Edits to a minibinder against phosphoribosyl-AMP cyclohydrolase

The starting design is an 87-residue minibinder that rests its first two strands, the loop joining them and its third helix against a bacterial phosphoribosyl-AMP cyclohydrolase. All structures and binding outcomes here are computed predictions, with no measurements behind them.

Target sequence: MTATAIDETDRFSPRFDDRGLIPAIAVEATTGQVLMLAYMTAEAIERTLTTGEVHYWSRSRGELWHKGATSGHTQKLVEMRVDCDQDTVLVRVEQSGPACHTGRPDCFYRKVEGPPTAPSLSFDANAPSPCRQTDRS

Starting binder sequence: GSKEIVKLVRKYFKQGYKVELIENYDGETFVNVFKPGSNKRVESFPLAKFTPKDAKKLLDLLVKNGAISEEIAKNTFEIFLRVAANR

Here is the predicted structure of the unmutated complex.
């Protein structure tokens, strides 16, 4: 008798770590660009699915974090996916404004380069894309 | 101090700079100032380092200048107070 493996089941069984957190990757639904990584509790997942707006858990605040509550830069949920062993969540989102607090569209704006024993960071050659934040025409 | 930051943000508004509230990778709120037209960030101040009085003044200033809505200001101040209580 073979139990259904976690990577073959149709049951949503997210695997949280010892702190009750699962990493969540946000991807811009239209462009496919990876935007950011944050963490979710079971409550954050439920609130995200219920409201259609992404919620994370803020480790520094110790509380549920509705992404964009203080900036208006919300992430409207298009779909939620899990990786093969269900220990990572991916949210495809419609991102309002920049995802990164630096004002950039995403948080992965630096490339790790150089020799493996002494890596350094280089910034993307393109200037940060301006968010078209005031297109009121 | 945070009093001086409020004064500086007021000056940036007079000079036509864009001032926004933004959240970092862990939901912490920052006040960012961007150069007009280029979206180059020239200032970034963590809201958590403000006194409650100055945080309120800043949020009122942002509402007055149309940078945030009254709803955003209310939500932000509630989050600010919860964060302060947990420190």
């Amino acid at each position: 008798m073979t139990a259904t493996a976690i990577d073959e089941t149709d049951r949503f069984s997210p695997r949280f770590d010892d702190r009750g957190l699962i990493p969540a990757i946000a991807v811009e639904a239209t462009t496919g660009q990876v935007l950011m990584l944050a963490y979710m509790t079971a409550e954050a997942i439920e609130r995200t699915l219920t409201t259609g707006e992404v919620h994370y858990w803020s480790r520094s605040r110790g509380e549920l974090w509705h992404k964009g509550a203080t900036s208006g830069h919300t992430q409207k949920l298009v779909e939620m996916r899990v990786d093969c062993d269900q220990d990572t969540v991916l949210v495809r989102v419609e991102q309002s404004g920049p995802a990164c607090h630096t004002g950039r569209p995403d948080c992965f704006y630096r490339k790790v380069e150089g020799p493996p024993t002494a890596p350094s960071l280089s910034f993307d050659a393109n200037a940060p894309s301006p968010c078209r934040q005031t297109d009121r025409s | 101090g945070s009093k001086e930051i409020v004064k500086l943000v007021r000056k940036y508004f007079k000079q036509g700079y864009k001032v926004e509230l933004i959240e970092n990778y862990d939901g912490e709120t920052f006040v960012n100032v961007f150069k007009p037209g280029s979206n180059k960030r020239v200032e970034s101040f963590p809201l958590a380092k403000f006194t409650p009085k100055d945080a309120k003044k800043l949020l009122d200033l942002l509402v007055k200048n149309g940078a945030i809505s009254e709803e955003i200001a209310k939500n932000t101040f509630e989050i600010f107070l919860r964060v302060a209580a947990n420190r």

On the binder's first strand, E23 forms a salt bridge with target K67 and hydrogen bonds with target W65, T70 and the backbone from G68 to T70. Binder L21, T29, I72 and T76 also gather around target T70. Binder D26, G27 and E28 follow the target from S58 to R61, while binder R82 pairs with target E63. Elsewhere, binder I22 and N24 lie against target H101, whose backbone makes hydrogen bonds with binder N32 and R41. Each variant is made from the running best, initially this design, and compared with it.

1. Following Y25S/K49E, the target is predicted to be bound better than by the starting design. Binder position 25 lies in the loop between the first two strands, where tyrosine grazes target L37, A38, W65 and H101. Serine makes similarly light contact with target M36, L37, A38 and W65, and binder F30 now settles against target H101. Removing a bulky ring may let the neighbouring surfaces fit more closely. Binder loop position 49 has no lasting target contact with either charge, but the edits arrive together, so neither can take sole credit. Both are carried forward.

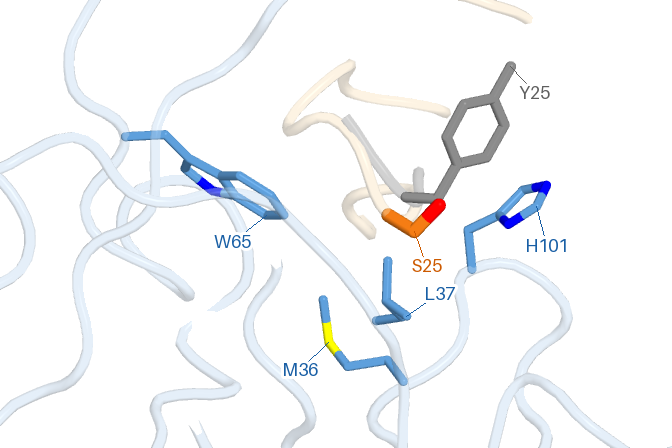
Binder edit Y25S, with the old side chain in gray, the new one in orange, and target M36, L37, W65 and H101 in blue. Only one of the repeated predictions is pictured each time, with dashes for its possible hydrogen bonds; the text counts only contacts that most of the models share.

2. As for F13L/K40E, this variant is expected to bind about as tightly as the running best. Binder position 13, in the first helix, makes no steady target contact as phenylalanine or leucine. Binder loop residue K40 brushes target S129, and glutamate gives up that touch. Binder I22 also loses its packing against target H73. These losses appear to be cheap or offset by something else, and the edits are not kept.

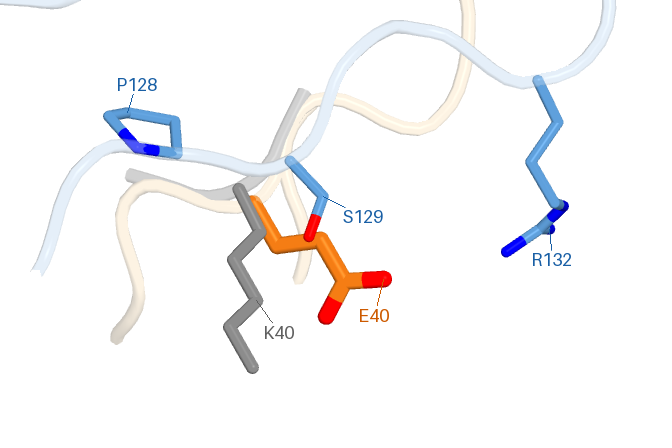
Binder edit K40E, shown with target P128, S129 and R132.

3. Here's the takeaway for L21H/S25Y: predicted binding deteriorates sharply. Binder L21, on the first strand, lightly touches target T70 and S71 beforehand, and S25 skims target M36, L37, A38 and W65. The variant cannot be placed reliably on the target, so its new contacts are unknown. Since the starting design accommodates tyrosine at 25, suspicion falls on the more polar, rigid histidine at 21, although restoring the tyrosine may add to the loss. Neither edit is kept.

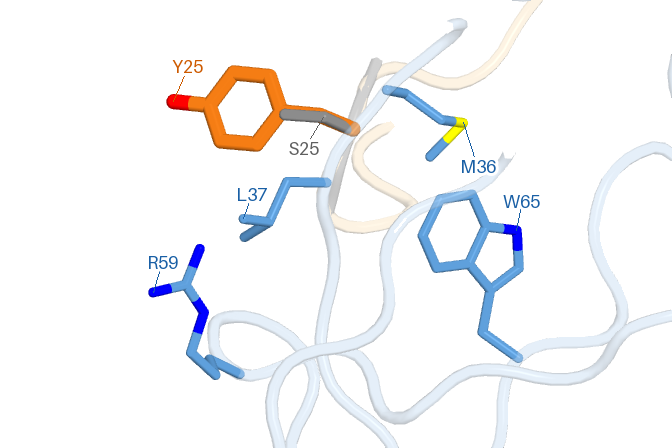
Binder edit S25Y, shown with target M36, L37, R59 and W65.

4. The modelled interaction made by the L21F/R82M variant loses a great deal of strength against the running best. No dependable bound arrangement emerges. In the running best, R82 on the binder's third helix forms a salt bridge with target E63 while sitting near the positive target R61. Neutral methionine would remove the repulsion but also the bridge. Phenylalanine at binder position 21 may meanwhile be too bulky beside target T70 and S71. Either edit could be responsible, and both are dropped.

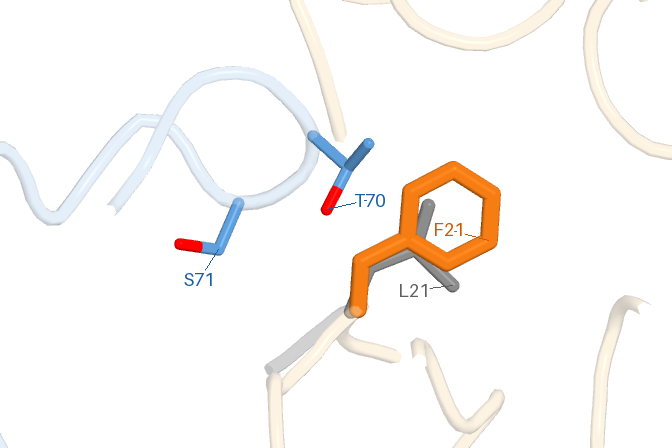
Binder edit L21F, shown with target T70 and S71.

5. For V42Q/R82N, the predicted change in binding is a decrease. Binder V42, on the third strand, has a faint contact with target C131 that glutamine does not maintain. Asparagine at binder position 82 hydrogen bonds to target E63, replacing a charged pairing with one that is probably weaker. Binder E23 gains a backbone-to-backbone hydrogen bond with target H101, but binder R41 loses its bond to that backbone, and binder F34 comes away from target G103. The cost may therefore extend beyond the edited sites. The running best stands.

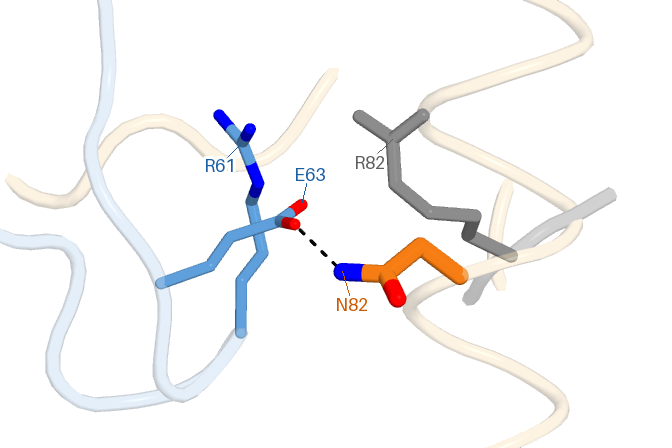
Binder edit R82N, shown with target R61 and E63.

6. Grafting E23Q/I72T onto the running best greatly loosens its predicted grip on the target. The variant has no trustworthy placement, leaving only the old contacts to reason from. The carboxylate of binder E23 suits the target loop from K67 to T70, which offers a positive charge and hydrogen bond donors. Glutamine is similar in size, but it lacks the charge and swaps an acceptor for a donor. On the binder's third helix, I72T also shrinks a side chain that rests against target T70. The lost carboxylate seems the likelier cause, though it is not tested alone. Both edits are discarded.

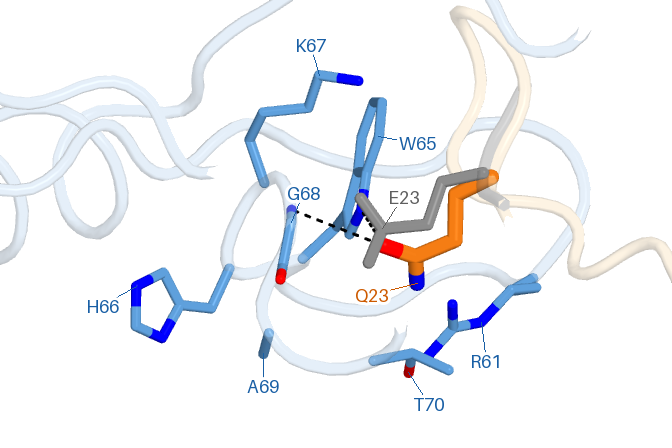
Binder edit E23Q, shown with target W65, K67, G68, A69 and T70.

7. Following R41K/T76I, the target is expected to be bound far worse than by the running best. Before the edits, binder loop residue R41 hydrogen bonds to the backbone of target H101 and lies against T102, while T76 on the binder's third helix meets target T70. Afterwards the binding geometry is too uncertain to read. Lysine preserves the charge but may lack the reach and broad hydrogen-bonding head of arginine, and the larger isoleucine could crowd target T70. Neither edit goes forward.

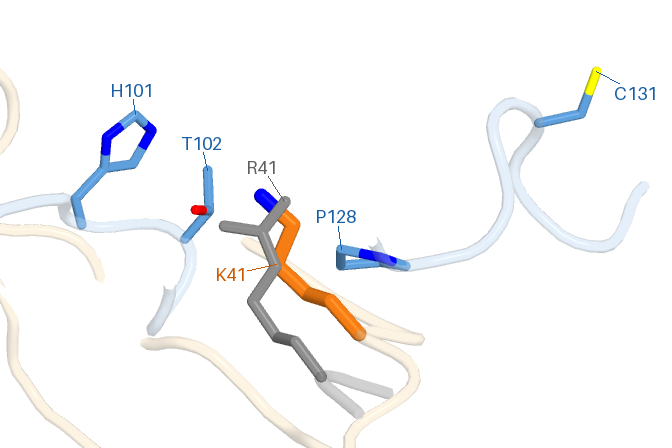
Binder edit R41K, shown with target H101, T102, P128 and C131.

8. With E28Q/T76S, the binder is predicted to hold the target much as the running best does. On the binder's second strand, glutamine at 28 lies against target S60 just as glutamate does, and serine at binder position 76 retains the contact with target T70. Both partners are small, neutral and polar, which may explain why the charge at 28 and the methyl group at 76 seem dispensable here. With no gain, the running best is unchanged.

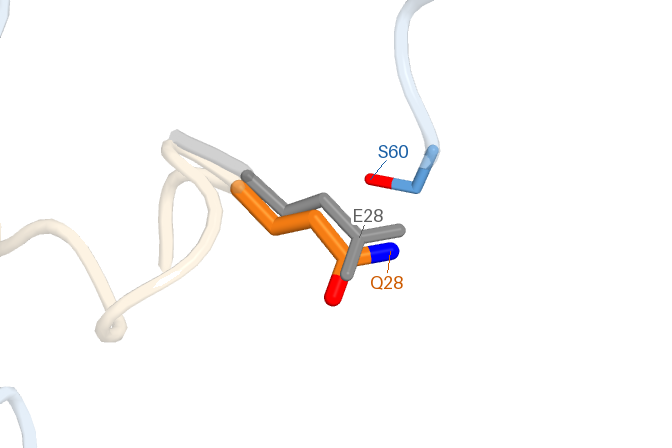
Binder edit E28Q, shown with target S60.

9. The takeaway for E23L/S25F is that computed binding deteriorates severely. No reliable complex is available to inspect. A leucine side chain at binder position 23 can supply neither the salt bridge to target K67 nor the hydrogen bonds to target W65 and the adjoining loop. Phenylalanine also returns a large ring to binder position 25, near target L37 and W65. The result fits a preference for a carboxylate at 23 and a small residue at 25 without separating the two. The variant is set aside.

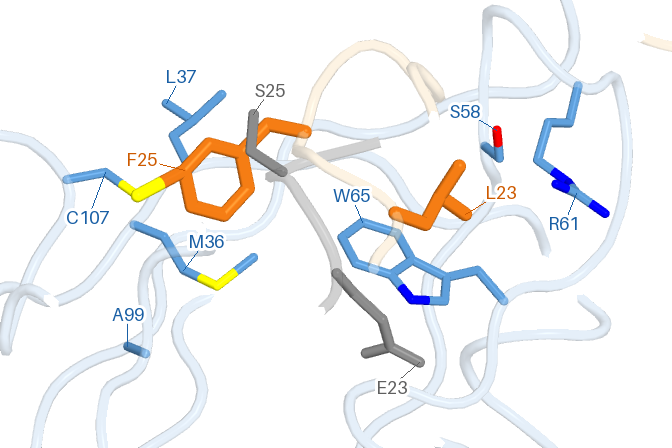
Binder edits E23L/S25F, shown with target M36, L37, S58, R61, W65, A99 and C107.

10. The modelled interaction made by the K40R/E43K variant keeps roughly the strength of the running best. Binder K40 only brushes target S129, and E43 on the binder's third strand only brushes target R136. Neither replacement finds a steady partner. Even reversing a charge near that target arginine has little apparent effect, suggesting that these peripheral contacts contribute little. The edits are not adopted.

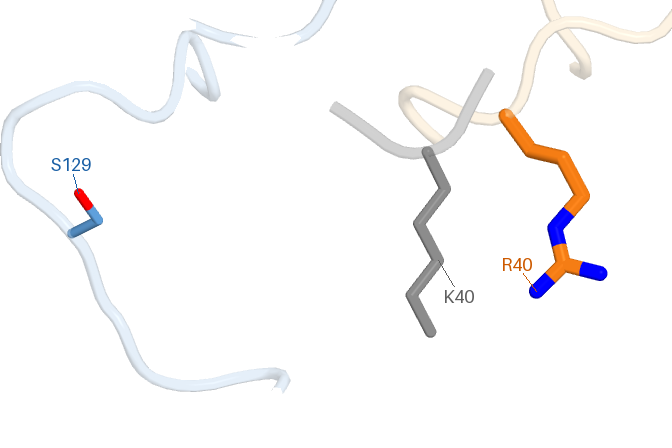
Binder edit K40R, shown with target S129.

11. For I22M/F45Y, the computed change in binding is an increase. On the binder's first strand, I22 rests against target H73, C100 and H101. Methionine keeps both histidine contacts and exchanges target C100 for G103, while binder E23 gains packing against target S71. A longer, unbranched side chain may follow this loop surface more easily. Position 45, on the binder's third strand, has no steady target contact before or after, so methionine is the more visible explanation, though an indirect effect of tyrosine remains possible. Both edits join the running best.

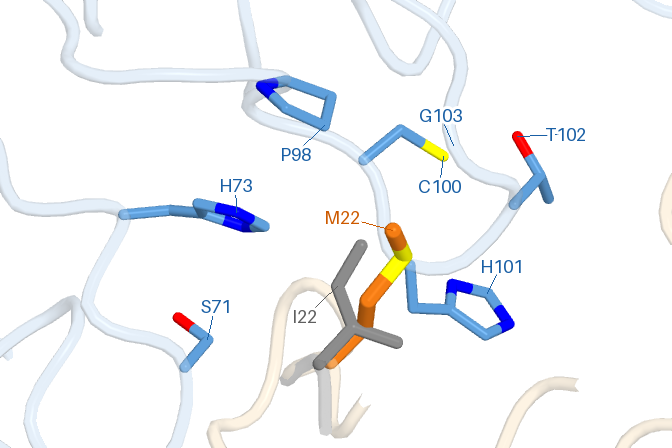
Binder edit I22M, shown with target S71, H73, C100, H101 and G103.

12. Grafting R41K/R82K onto the running best is predicted to loosen its grip drastically. Lysine at binder position 41 loses the hydrogen bond to the target H101 backbone and only grazes T102. At binder position 82, the salt bridge to target E63 fades to a glancing touch. Added packing between binder L21 and target T70 does not compensate. Because both edits preserve charge, arginine's reach and hydrogen-bonding geometry probably matter at one or both sites. The arginines stay.

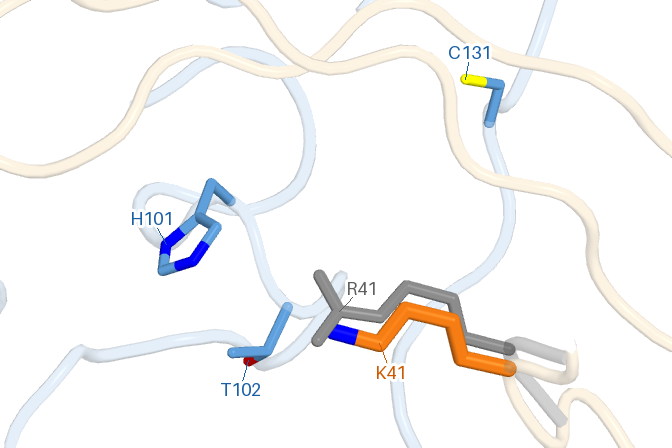
Binder edit R41K, shown with target H101, T102 and C131.

13. Following M22S/F30L, the target is predicted to be bound far worse than by the running best. Serine at binder position 22 still meets target H101 and adds a hydrogen bond to its backbone, but gives up target H73 and G103. Leucine at 30, on the binder's second strand, keeps the contact with target H101. Binder E23 loses its salt bridge to target K67 and trades packing against S71 for a bond to that residue's backbone, while binder I79 gains contact with target R61. The new contacts apparently cannot repay the lost packing and charge pairing. Both edits are dropped.

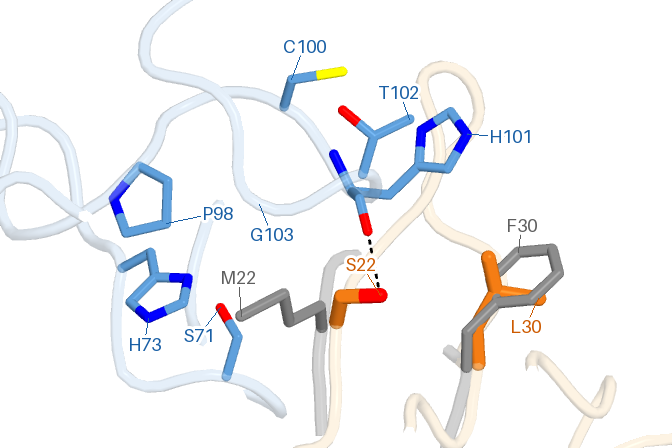
Binder edits M22S/F30L, shown with target S71, H73, H101 and G103.

14. As for M22H/T76S, this variant is expected to bind about as well as the running best. Histidine at binder position 22 holds target H73 and H101 but loses G103, and binder S76 still meets target T70. Binder L21 and I79 gain packing against target T70 and R61 respectively, and binder N75 gains a hydrogen bond to the backbone of target A69. Histidine may be large enough to do much of methionine's work, or these gains may mask a cost. The running best stays as it is.

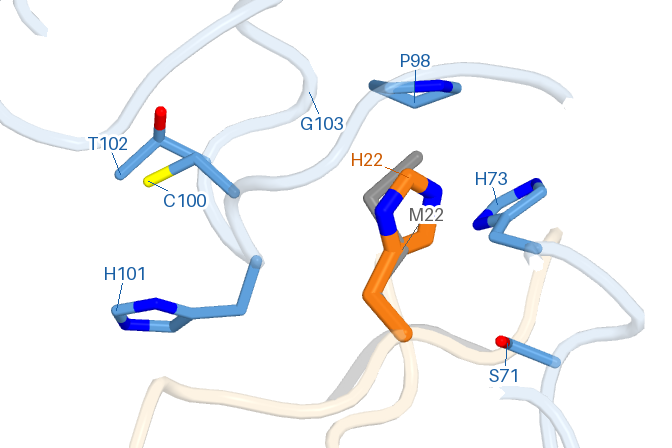
Binder edit M22H, shown with target H73, C100, H101 and G103.

15. Here's the takeaway for F13L/K40E on the present running best: predicted binding improves. Neither binder position has a steady target contact before or after. Binder N75 gains a hydrogen bond to the backbone of target A69, but the contacts do not explain how the edits bring this about. The same pair makes no clear difference in variant 2, without I22M/F45Y, so its value may depend on the surrounding sequence. Both edits are carried forward.

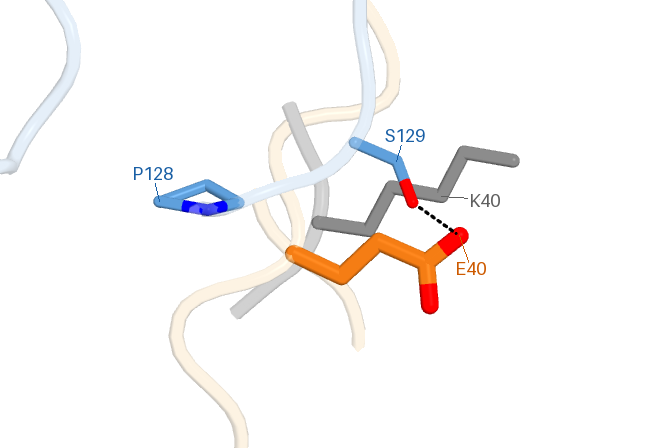
Binder edit K40E, shown with target P128 and S129.

16. The modelled interaction made by the M22H/Y45E variant loses strength against the running best. Histidine at binder position 22 again keeps target H73 and H101 and loses G103, this time with no gains elsewhere. Binder position 45 still has no steady target contact, although replacing an aromatic ring with a charge could unsettle the third strand. Since variant 14 tolerates M22H, Y45E or the different background may account for the decline. Neither edit is kept.

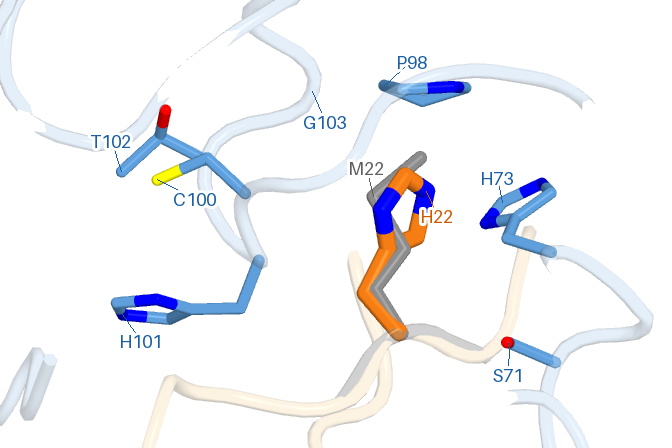
Binder edit M22H, shown with target H73, C100, H101 and G103.

The best design overall is variant 15, which carries F13L/I22M/Y25S/K40E/F45Y/K49E. It is predicted to bind far better than the starting design, and its interface is modelled with confidence.

Final binder sequence: GSKEIVKLVRKYLKQGYKVELMENSDGETFVNVFKPGSNERVESYPLAEFTPKDAKKLLDLLVKNGAISEEIAKNTFEIFLRVAANR

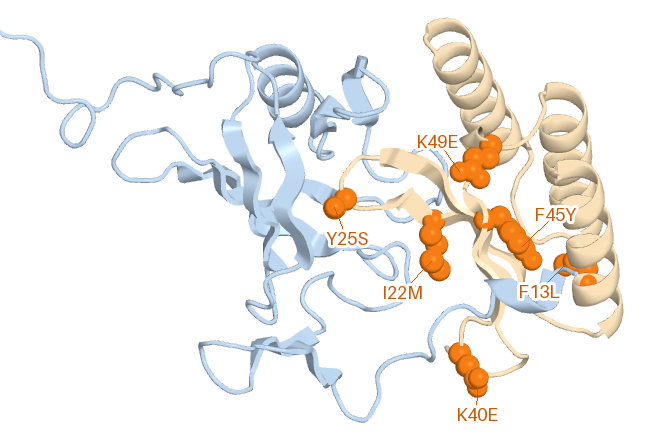
The whole final complex, with the target in pale blue, the binder in pale orange and the side chains that differ from the start as orange spheres.

Against this target, the predictions favor glutamate at binder position 23 to engage target W65 and the loop from K67 to S71. They favor arginine at binder positions 41 and 82, facing the target H101 backbone and E63 respectively. Around target H73, H101 and G103, they favor substantial packing from binder M22, F30 and F34, together with a small residue at binder position 25. Binder D26, T29 and N32 supply further polar contacts, though no variant tests them.

Because the edits come in pairs, these preferences are inferences. The predictions argue against removing the charge at binder position 23, replacing the two arginines even with lysine, shrinking 22 and 30 together, or placing rings at 21 or 25. They leave room for similar polar residues at 28 and 76, and for either charge at the peripheral positions 40, 43 and 49.